The target was a DUF222 domain-containing protein from Mycobacteriaceae.

Target sequence: MSSDLSIPIPKSTAHQALTCIDALIEEYRRQRPAGGSRTVGDLLEFREAIAQSMRASRDRTARMGAFTLSRISERLTACAQAEVGPAELQAAMWRTAGRLHRWVAEGTAPPPATRPSSSRAPGLR

Starting minibinder sequence: SIRRLISIVSTLIRLNRREHARLVDEFERLVEEQEREGSSEEGTRRIRETNEEILRVFNIIQRLRRIRRRLRRLLQ

Predicted starting complex, target first:
């Protein structure tokens, strides 16, 4: 809950997440599964966080907290596991969760330093 | 010393980040495989298990980052 490390993600990825979240909210309202109102509350919070990040951005990236992105990915994975919505939505949730995991990993990486790892001759031991 | 502790924590962060990246690669591979071959009980289970490990390692990294931040404050 302290500071959440802000990382850039592509707006296209943020839009994919937003689209999944909107579709999930609709599915939960239509199906009314047990425990769904708590999940809808979480989804609405994620939706607002994404929308706000996209509105604040001046370029092709949106900045979001790494912990927030991980929570979104966890929620999408859980919903896909629970088979919420049609198969196409489930597949989109799996893909989007993976993309969010990818950007969290890359966005929390230290900047690359000069290194000889791509050179084979001096690294052969 | 505090500087030595920061160095140790930084090494642990780097190692866990490598594991995190490897798990994300696996997650993406499994999702791509599911898209090509269709859903299966085994495929979904492997994706779920990989996701759980990603989250576990990510939480470890975040805890280590908090520890390092606190150690850095003690040097100031």
């Amino acid at each position: 809950m302290s500071s959440d490390l802000s990382i850039p993600i592509p707006k296209s990825t943020a839009h994919q997440a937003l689209t999944c979240i909107d579709a999930l909210i609709e599915e939960y309202r239509r199906q009314r599964p047990a425990g769904g109102s708590r999940t809808v509350g979480d989804l609405l919070e994620f939706r607002e966080a994404i929308a706000q990040s996209m509105r604040a951005s001046r370029d092709r990236t949106a900045r979001m907290g790494a912990f927030t992105l991980s929570r979104i990915s966890e929620r999408l994975t859980a919903c896909a596991q629970a088979e919420v919505g049609p198969a196409e939505l489930q597949a989109a949730m799996w893909r989007t969760a993976g993309r969010l995991h990818r950007w969290v990993a890359e966005g929390t990486a230290p900047p690359p330093a000069t290194r000889p790892s791509s050179s084979r001759a001096p690294g052969l031991r | 010393s505090i500087r030595r502790l920061i160095s140790i924590v930084s090494t642990l962060i780097r190692l866990n980040r490598r594991e995190h990246a490897r798990l994300v690669d696996e997650f993406e591979r499994l999702v791509e495989e599911q898209e090509r071959e269709g859903s299966s009980e085994e495929g979904t289970r492997r994706i779920r298990e990989t996701n759980e490990e990603i989250l576990r390692v990510f939480n470890i990294i975040q805890r280590l980052r908090r520890i390092r931040r606190r150690l850095r404050r003690l040097l100031q």

All structures here were computed, so every effect on binding is a prediction rather than a measurement.

## Candidate 1

The starting binder, the first template, received glutamate in place of both Arg17 and Asn51, and phenylalanine in place of Glu28. On the target, Arg17 had contacted Thr108 through Pro110, Asn51 had hydrogen-bonded to Thr77 and His101, and Glu28 had formed a salt bridge with Arg102. As modeled, the combination appeared to impair binding severely. No reliable pose emerged, and the loss could not be assigned to any one mutation.

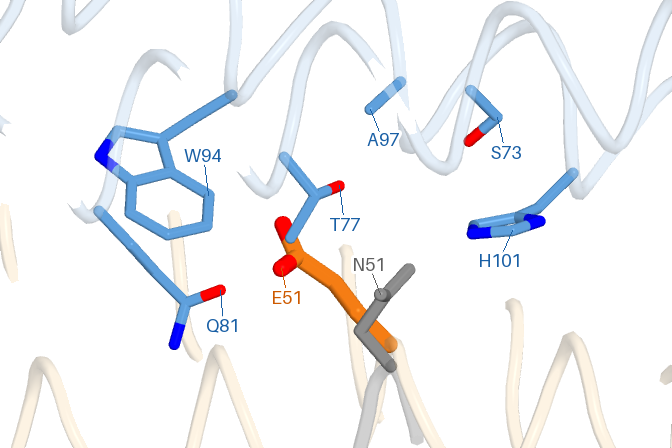
Glutamate (orange) in place of Asn51 (gray), overlaid on the template's pose near target Thr77 and His101 (blue). Here and below, any dashes link polar atoms that lie close in one sampled model; only those that persist from model to model count as bonds in the text.

## Candidate 2

Serine replaced Arg17, aspartate replaced Glu35, and tyrosine replaced Phe58. Arg17 had hydrogen-bonded to the backbone of target Thr108, Glu35 had paired with target Arg95, and Phe58 had rested against target Ala66, Phe67, Ser70 and Val104. In this variant, predicted binding was weaker than in the template. Its placement was too uncertain to reveal why.

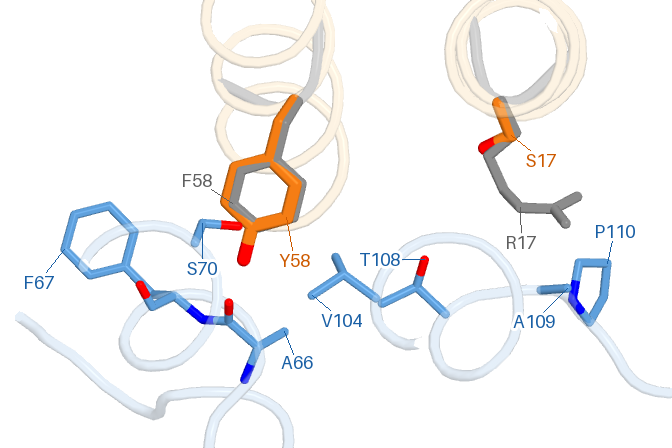
Tyr58 and Ser17 overlaid on the template's pose, near target Phe67, Val104 and Thr108.

## Candidate 3

This candidate had glycine in place of Asp25, which had paired with target Arg102, and isoleucine in place of Val31, which had touched target Trp94 and Arg95. Relative to the template, the mutations lowered predicted affinity. Gly25 only grazed Arg102, and Ile31 retained Trp94 alone. Glycine may have loosened the helix, or isoleucine may have fitted poorly.

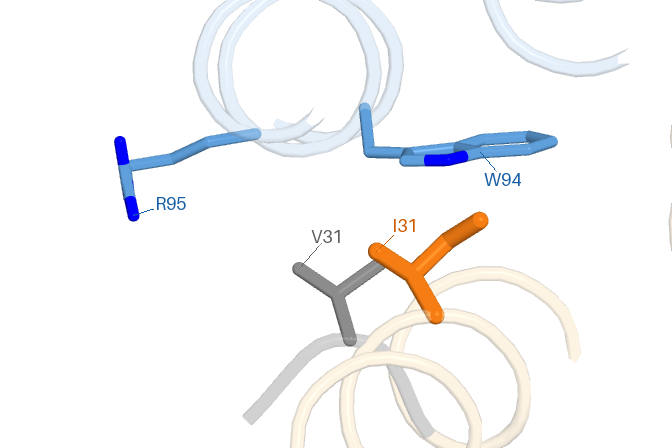
Isoleucine in place of Val31, beside target Trp94 and Arg95.

## Candidate 4

Glycine took the place of Glu28, a partner of target Arg102, and glutamine that of Phe58, which had covered the patch around target Phe67. The model suggested that affinity was far lower than before. No dependable pose was found, though losing a charge pair and a nonpolar contact together was a plausible cause.

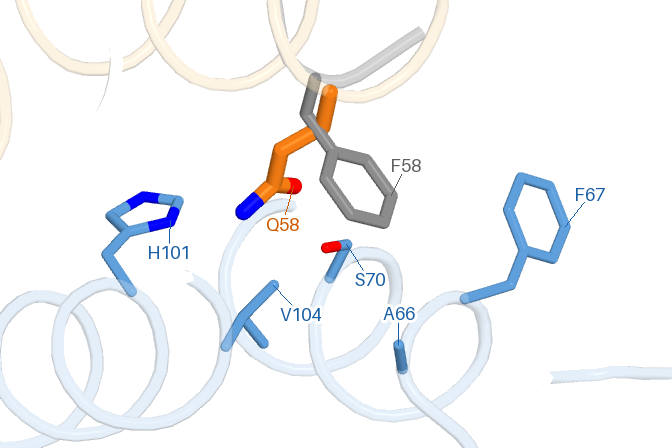
Gln58 overlaid on the template's pose, near target Ala66, Phe67 and Val104.

## Candidate 5

The sole mutation was methionine in place of Phe58, which had contacted target Ala66, Phe67, Ser70 and Val104. In the model, it appeared to impair binding. Met58 reached the same residues, and binder Gln62 gained contact with Phe67. A flexible chain probably filled this largely nonpolar patch less well than a rigid aromatic ring.

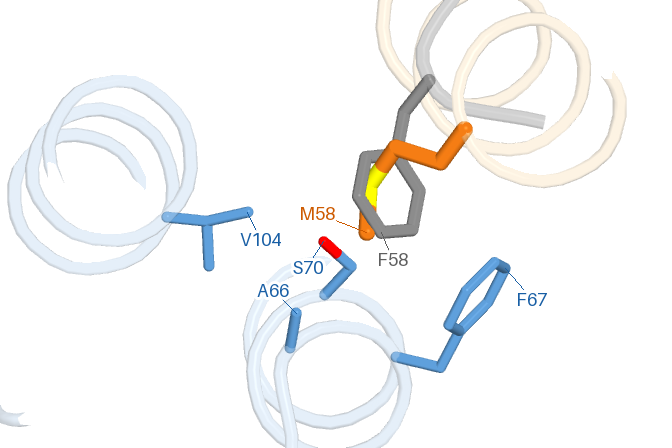
Methionine in place of Phe58, among target Ala66, Phe67, Ser70 and Val104.

## Candidate 6

Tryptophan in place of Asp25 and aspartate in place of Glu28 altered both acidic partners of target Arg102. In this variant, computed binding was much weaker than in the template, and the pose was unresolved. The shorter acid may have fallen short of Arg102, or the tryptophan may have crowded it.

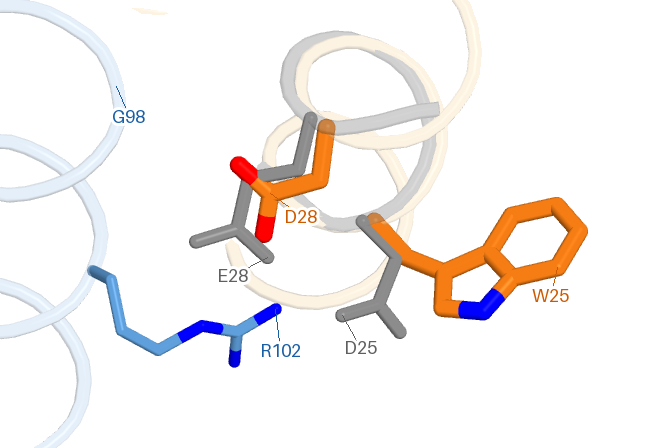
Asp28 and Trp25 overlaid on the template's pose, near target Gly98 and Arg102.

## Candidate 7

Aspartate replaced Gln34, which had only brushed target Trp94, and glutamine replaced Glu35, the salt-bridge partner of target Arg95. With the template as the baseline, the pair sharply lowered predicted affinity. Without a trustworthy pose, the lost charge pair and aspartate's poor helix-forming tendency both remained possible causes.

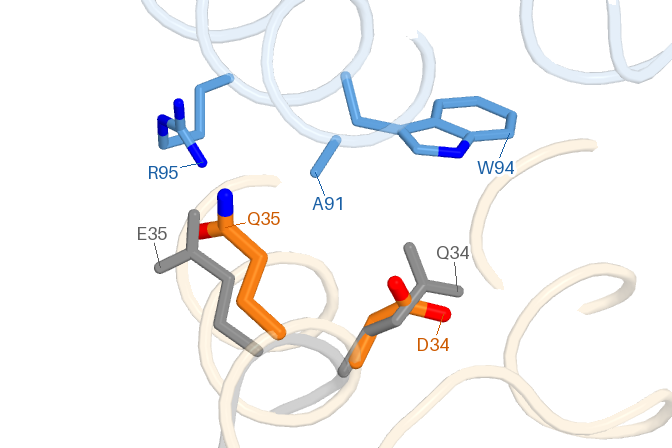
Gln35 and Asp34 overlaid on the template's pose, near target Ala91, Trp94 and Arg95.

## Candidate 8

The binder received histidine in place of Arg17, which had lain along target Thr108 through Pro110, and phenylalanine in place of Arg48, which had leaned on target Gln81. The model suggested that affinity was far higher than before, and this became the template.

His17 hydrogen-bonded to the backbone of target Ala105 and touched Ala109 and Pro110, while Phe48 kept the Gln81 contact. Binder Arg14 and Gln62 gained contact with target Pro110 and Phe67, respectively. Exchanging flexible, positive side chains for rings may have improved packing and eased repulsion from an arginine-rich target, but neither mutation was tested alone.

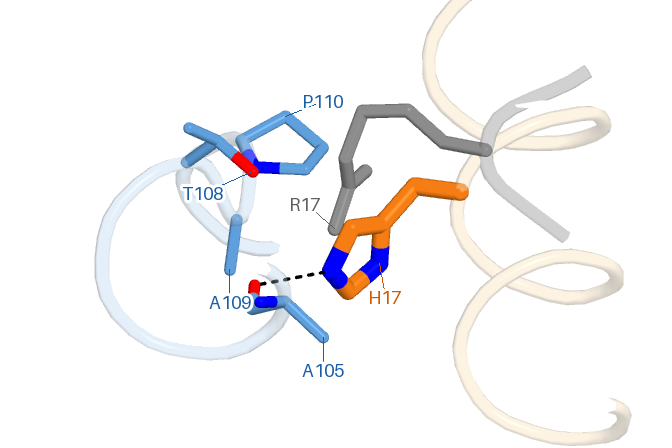
Histidine in place of Arg17, beside target Ala105, Thr108, Ala109 and Pro110.

## Candidate 9

Valine was modeled in place of Asn51, which had hydrogen-bonded to target Thr77 and His101, and it appeared to impair binding. Val51 still touched Thr77 but made neither hydrogen bond, and binder Phe27 lost contact with His101. A branched, nonpolar side chain probably suited this polar site poorly.

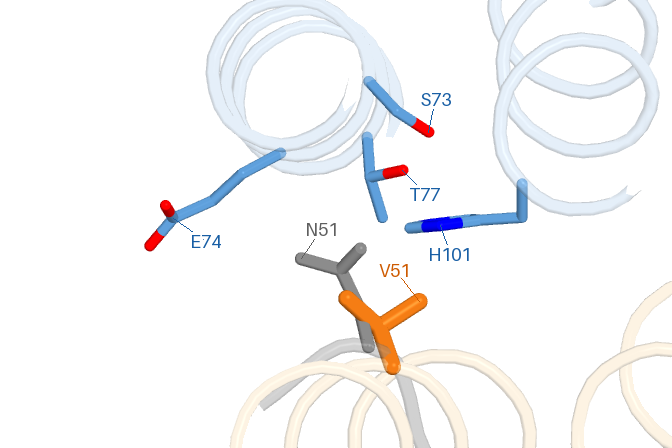
Valine in place of Asn51, near target Thr77 and His101.

## Candidate 10

Lysine was put in place of Gln62, which had rested on target Phe67. In this variant, predicted binding was stronger than in the template, so the mutation was carried forward. Lys62 kept the same contact, while binder His17 gained packing and a backbone hydrogen bond with target Thr108, and binder Glu28 settled against target Arg102. The benefit may therefore have been indirect.

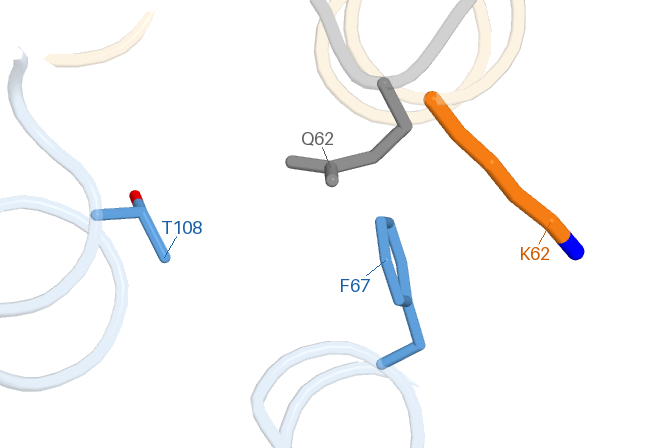
Lysine in place of Gln62, with target Phe67 and Thr108.

## Candidate 11

Isoleucine replaced Val24, which had touched target His101 and Arg102, and tryptophan replaced Phe27, which had lain over target Ala97, Gly98 and His101. Against the template, these mutations greatly lowered computed affinity. No convincing pose remained. Both side chains had grown, suggesting that there was little spare room against this target helix.

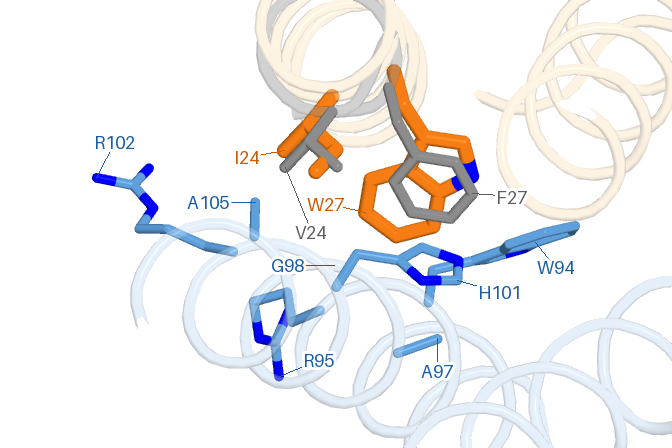
Trp27 and Ile24, with target Ala97, Gly98, His101 and Arg102.

## Candidate 12

This candidate had lysine in place of Ser39, serine in place of Asn51, and glutamine back in place of Lys62. Ser39, in a binder loop, had lacked a steady partner; Asn51 had contacted target Thr77 and His101, and Lys62 target Phe67. The model suggested that affinity was higher than before, and all three mutations entered the template.

Lys39 formed a salt bridge with target Glu83 and a hydrogen bond with target Gln90. Ser51 scarcely reached its neighbors, Gln62 stayed on Phe67, and binder His17 lost its hold on target Thr108. The new loop contacts plausibly outweighed the losses, although their contribution was not isolated.

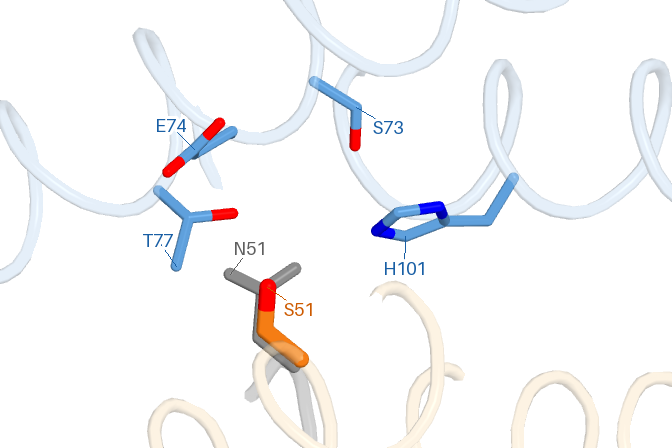
Serine in place of Asn51, near target Thr77 and His101.

## Candidate 13

Phenylalanine was modeled in place of Glu35, the partner of target Arg95, and it appeared to leave binding about the same. The salt bridge disappeared, but the ring lay against target Ala91 and Arg95, so new packing may have compensated. The template kept Glu35.

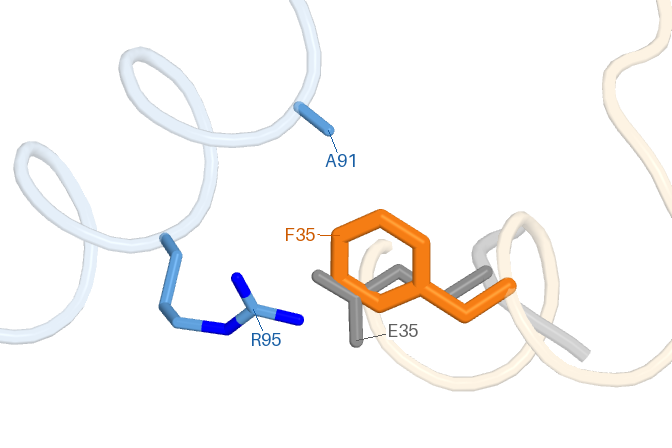
Phenylalanine in place of Glu35, beside target Ala91 and Arg95.

## Candidate 14

Asparagine in place of Asp25 removed a charge that had paired with target Arg102. In this variant, predicted binding was about as strong as in the template, which was retained. Asn25 had no lasting target contact, suggesting that this salt bridge was dispensable, perhaps because binder Glu28 also engaged Arg102.

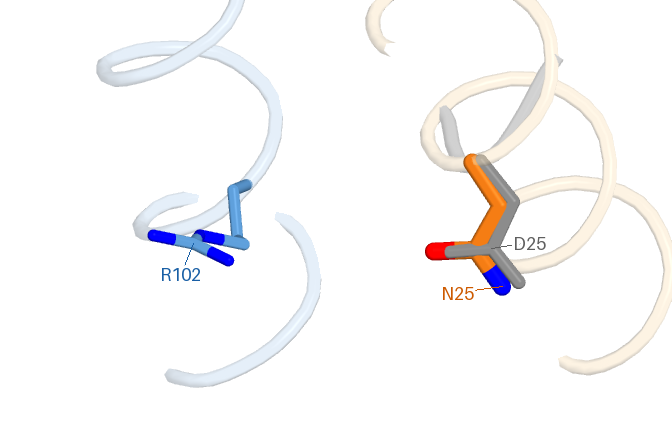
Asparagine in place of Asp25, near target Arg102.

## Candidate 15

Glutamate in place of Asp25 lengthened the same partner of target Arg102 while preserving its charge. Compared with the template, the mutation kept computed affinity near baseline and was not adopted. Glu25 found no steady partner, again implying that the bridge contributed little.

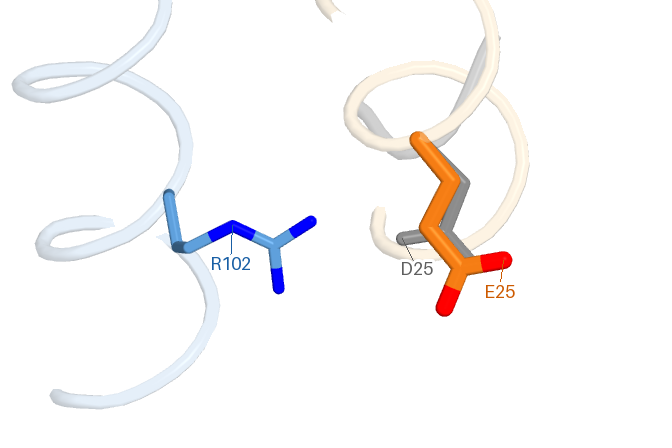
Glutamate in place of Asp25, near target Arg102.

## Candidate 16

Glutamate replaced both His17, which had touched target Ala105, Ala109 and Pro110, and Lys39, which had engaged target Glu83 and Gln90. The model suggested that affinity was far lower than before. The binder could not be placed reliably. Glu39 may have repelled Glu83, and Glu17 may have been ill suited to its nonpolar neighbors.

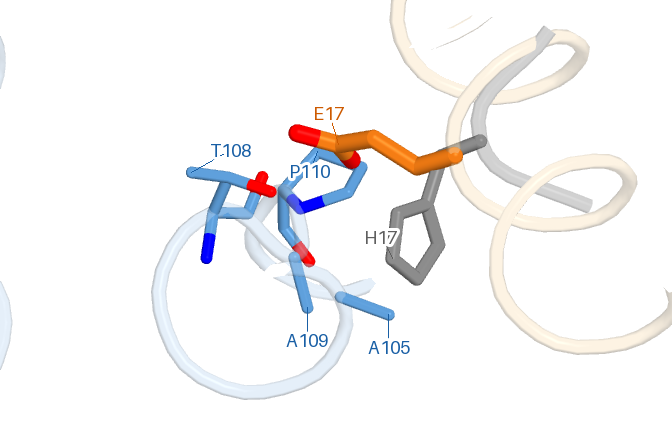
Glu17 overlaid on the template's pose, near target Ala105, Ala109 and Pro110.

## Candidate 17

Glutamine was modeled in place of both Arg65 and Arg69, which had only skimmed target Leu5 and Ser3, respectively. The pair appeared to impair binding. Neither glutamine held a target contact, and contacts elsewhere shifted, with binder Arg14 leaving target Pro110 and binder His20 reaching target Val104. These mixed changes did not clearly explain the result.

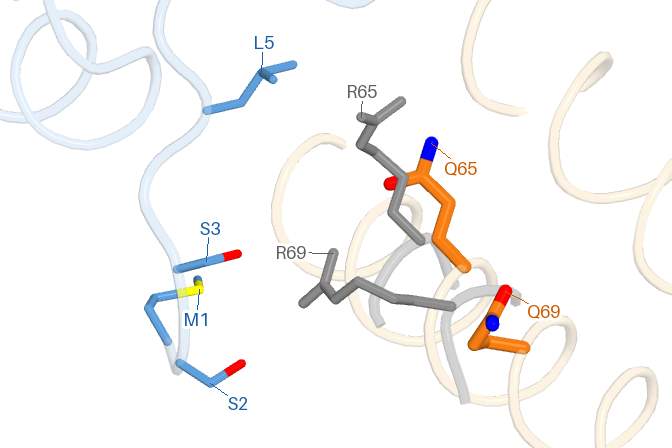
Gln65 and Gln69, near target Ser3 and Leu5.

## Candidate 18

Tryptophan was put in place of Val31, which had nestled against target Trp94 and Arg95. In this variant, predicted binding was much weaker than in the template. Trp31 touched only Trp94, while binder Glu28 lost packing against target Gly98 and Arg102, and binder Glu35 against Arg95. The large ring probably pushed the helices apart, consistent with the loss of the Arg95 contact when isoleucine occupied this position.

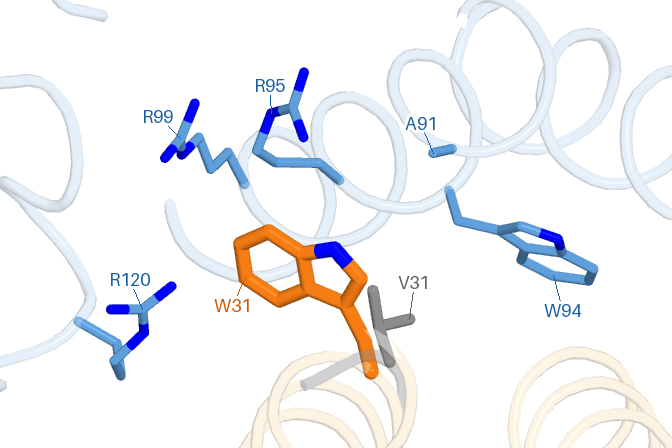
Tryptophan in place of Val31, near target Trp94 and Arg95.

## The resulting design

Candidate 12 was the best design overall, with far stronger predicted binding than the starting binder. It differed from the start by His17, Lys39, Phe48 and Ser51.

Final sequence: SIRRLISIVSTLIRLNHREHARLVDEFERLVEEQEREGKSEEGTRRIFETSEEILRVFNIIQRLRRIRRRLRRLLQ

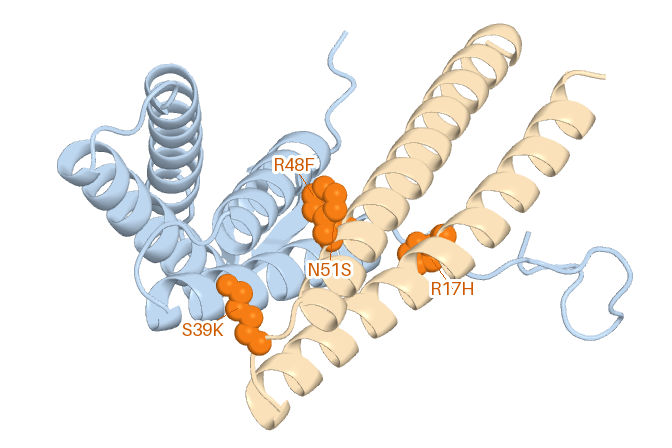
The final complex, with the target pale blue, the binder pale orange and the mutated side chains as orange spheres.

The predictions favored a close fit to the target helix from Trp94 to Ala105, supplied by binder Val24, Phe27 and Val31, with Glu28 pairing with target Arg102. Phenylalanine was preferred at binder position 58, against the patch around target Phe67. Gains came with rings at binder positions 17 and 48, introduced together, and with a combination that set a positive Lys39 beside target Glu83. Binder position 51 appeared to suit a small polar residue, while position 25 tolerated asparagine or glutamate and position 35 tolerated phenylalanine.

On the binder, the predictions disfavored a bulky ring at 31, valine at 51 and methionine at 58. On the less specific evidence of combined mutations, they also argued against enlarging 24 and 27, placing acids at 17 and 39, replacing Glu28, pairing Asp34 with Gln35, and neutralizing Arg65 and Arg69.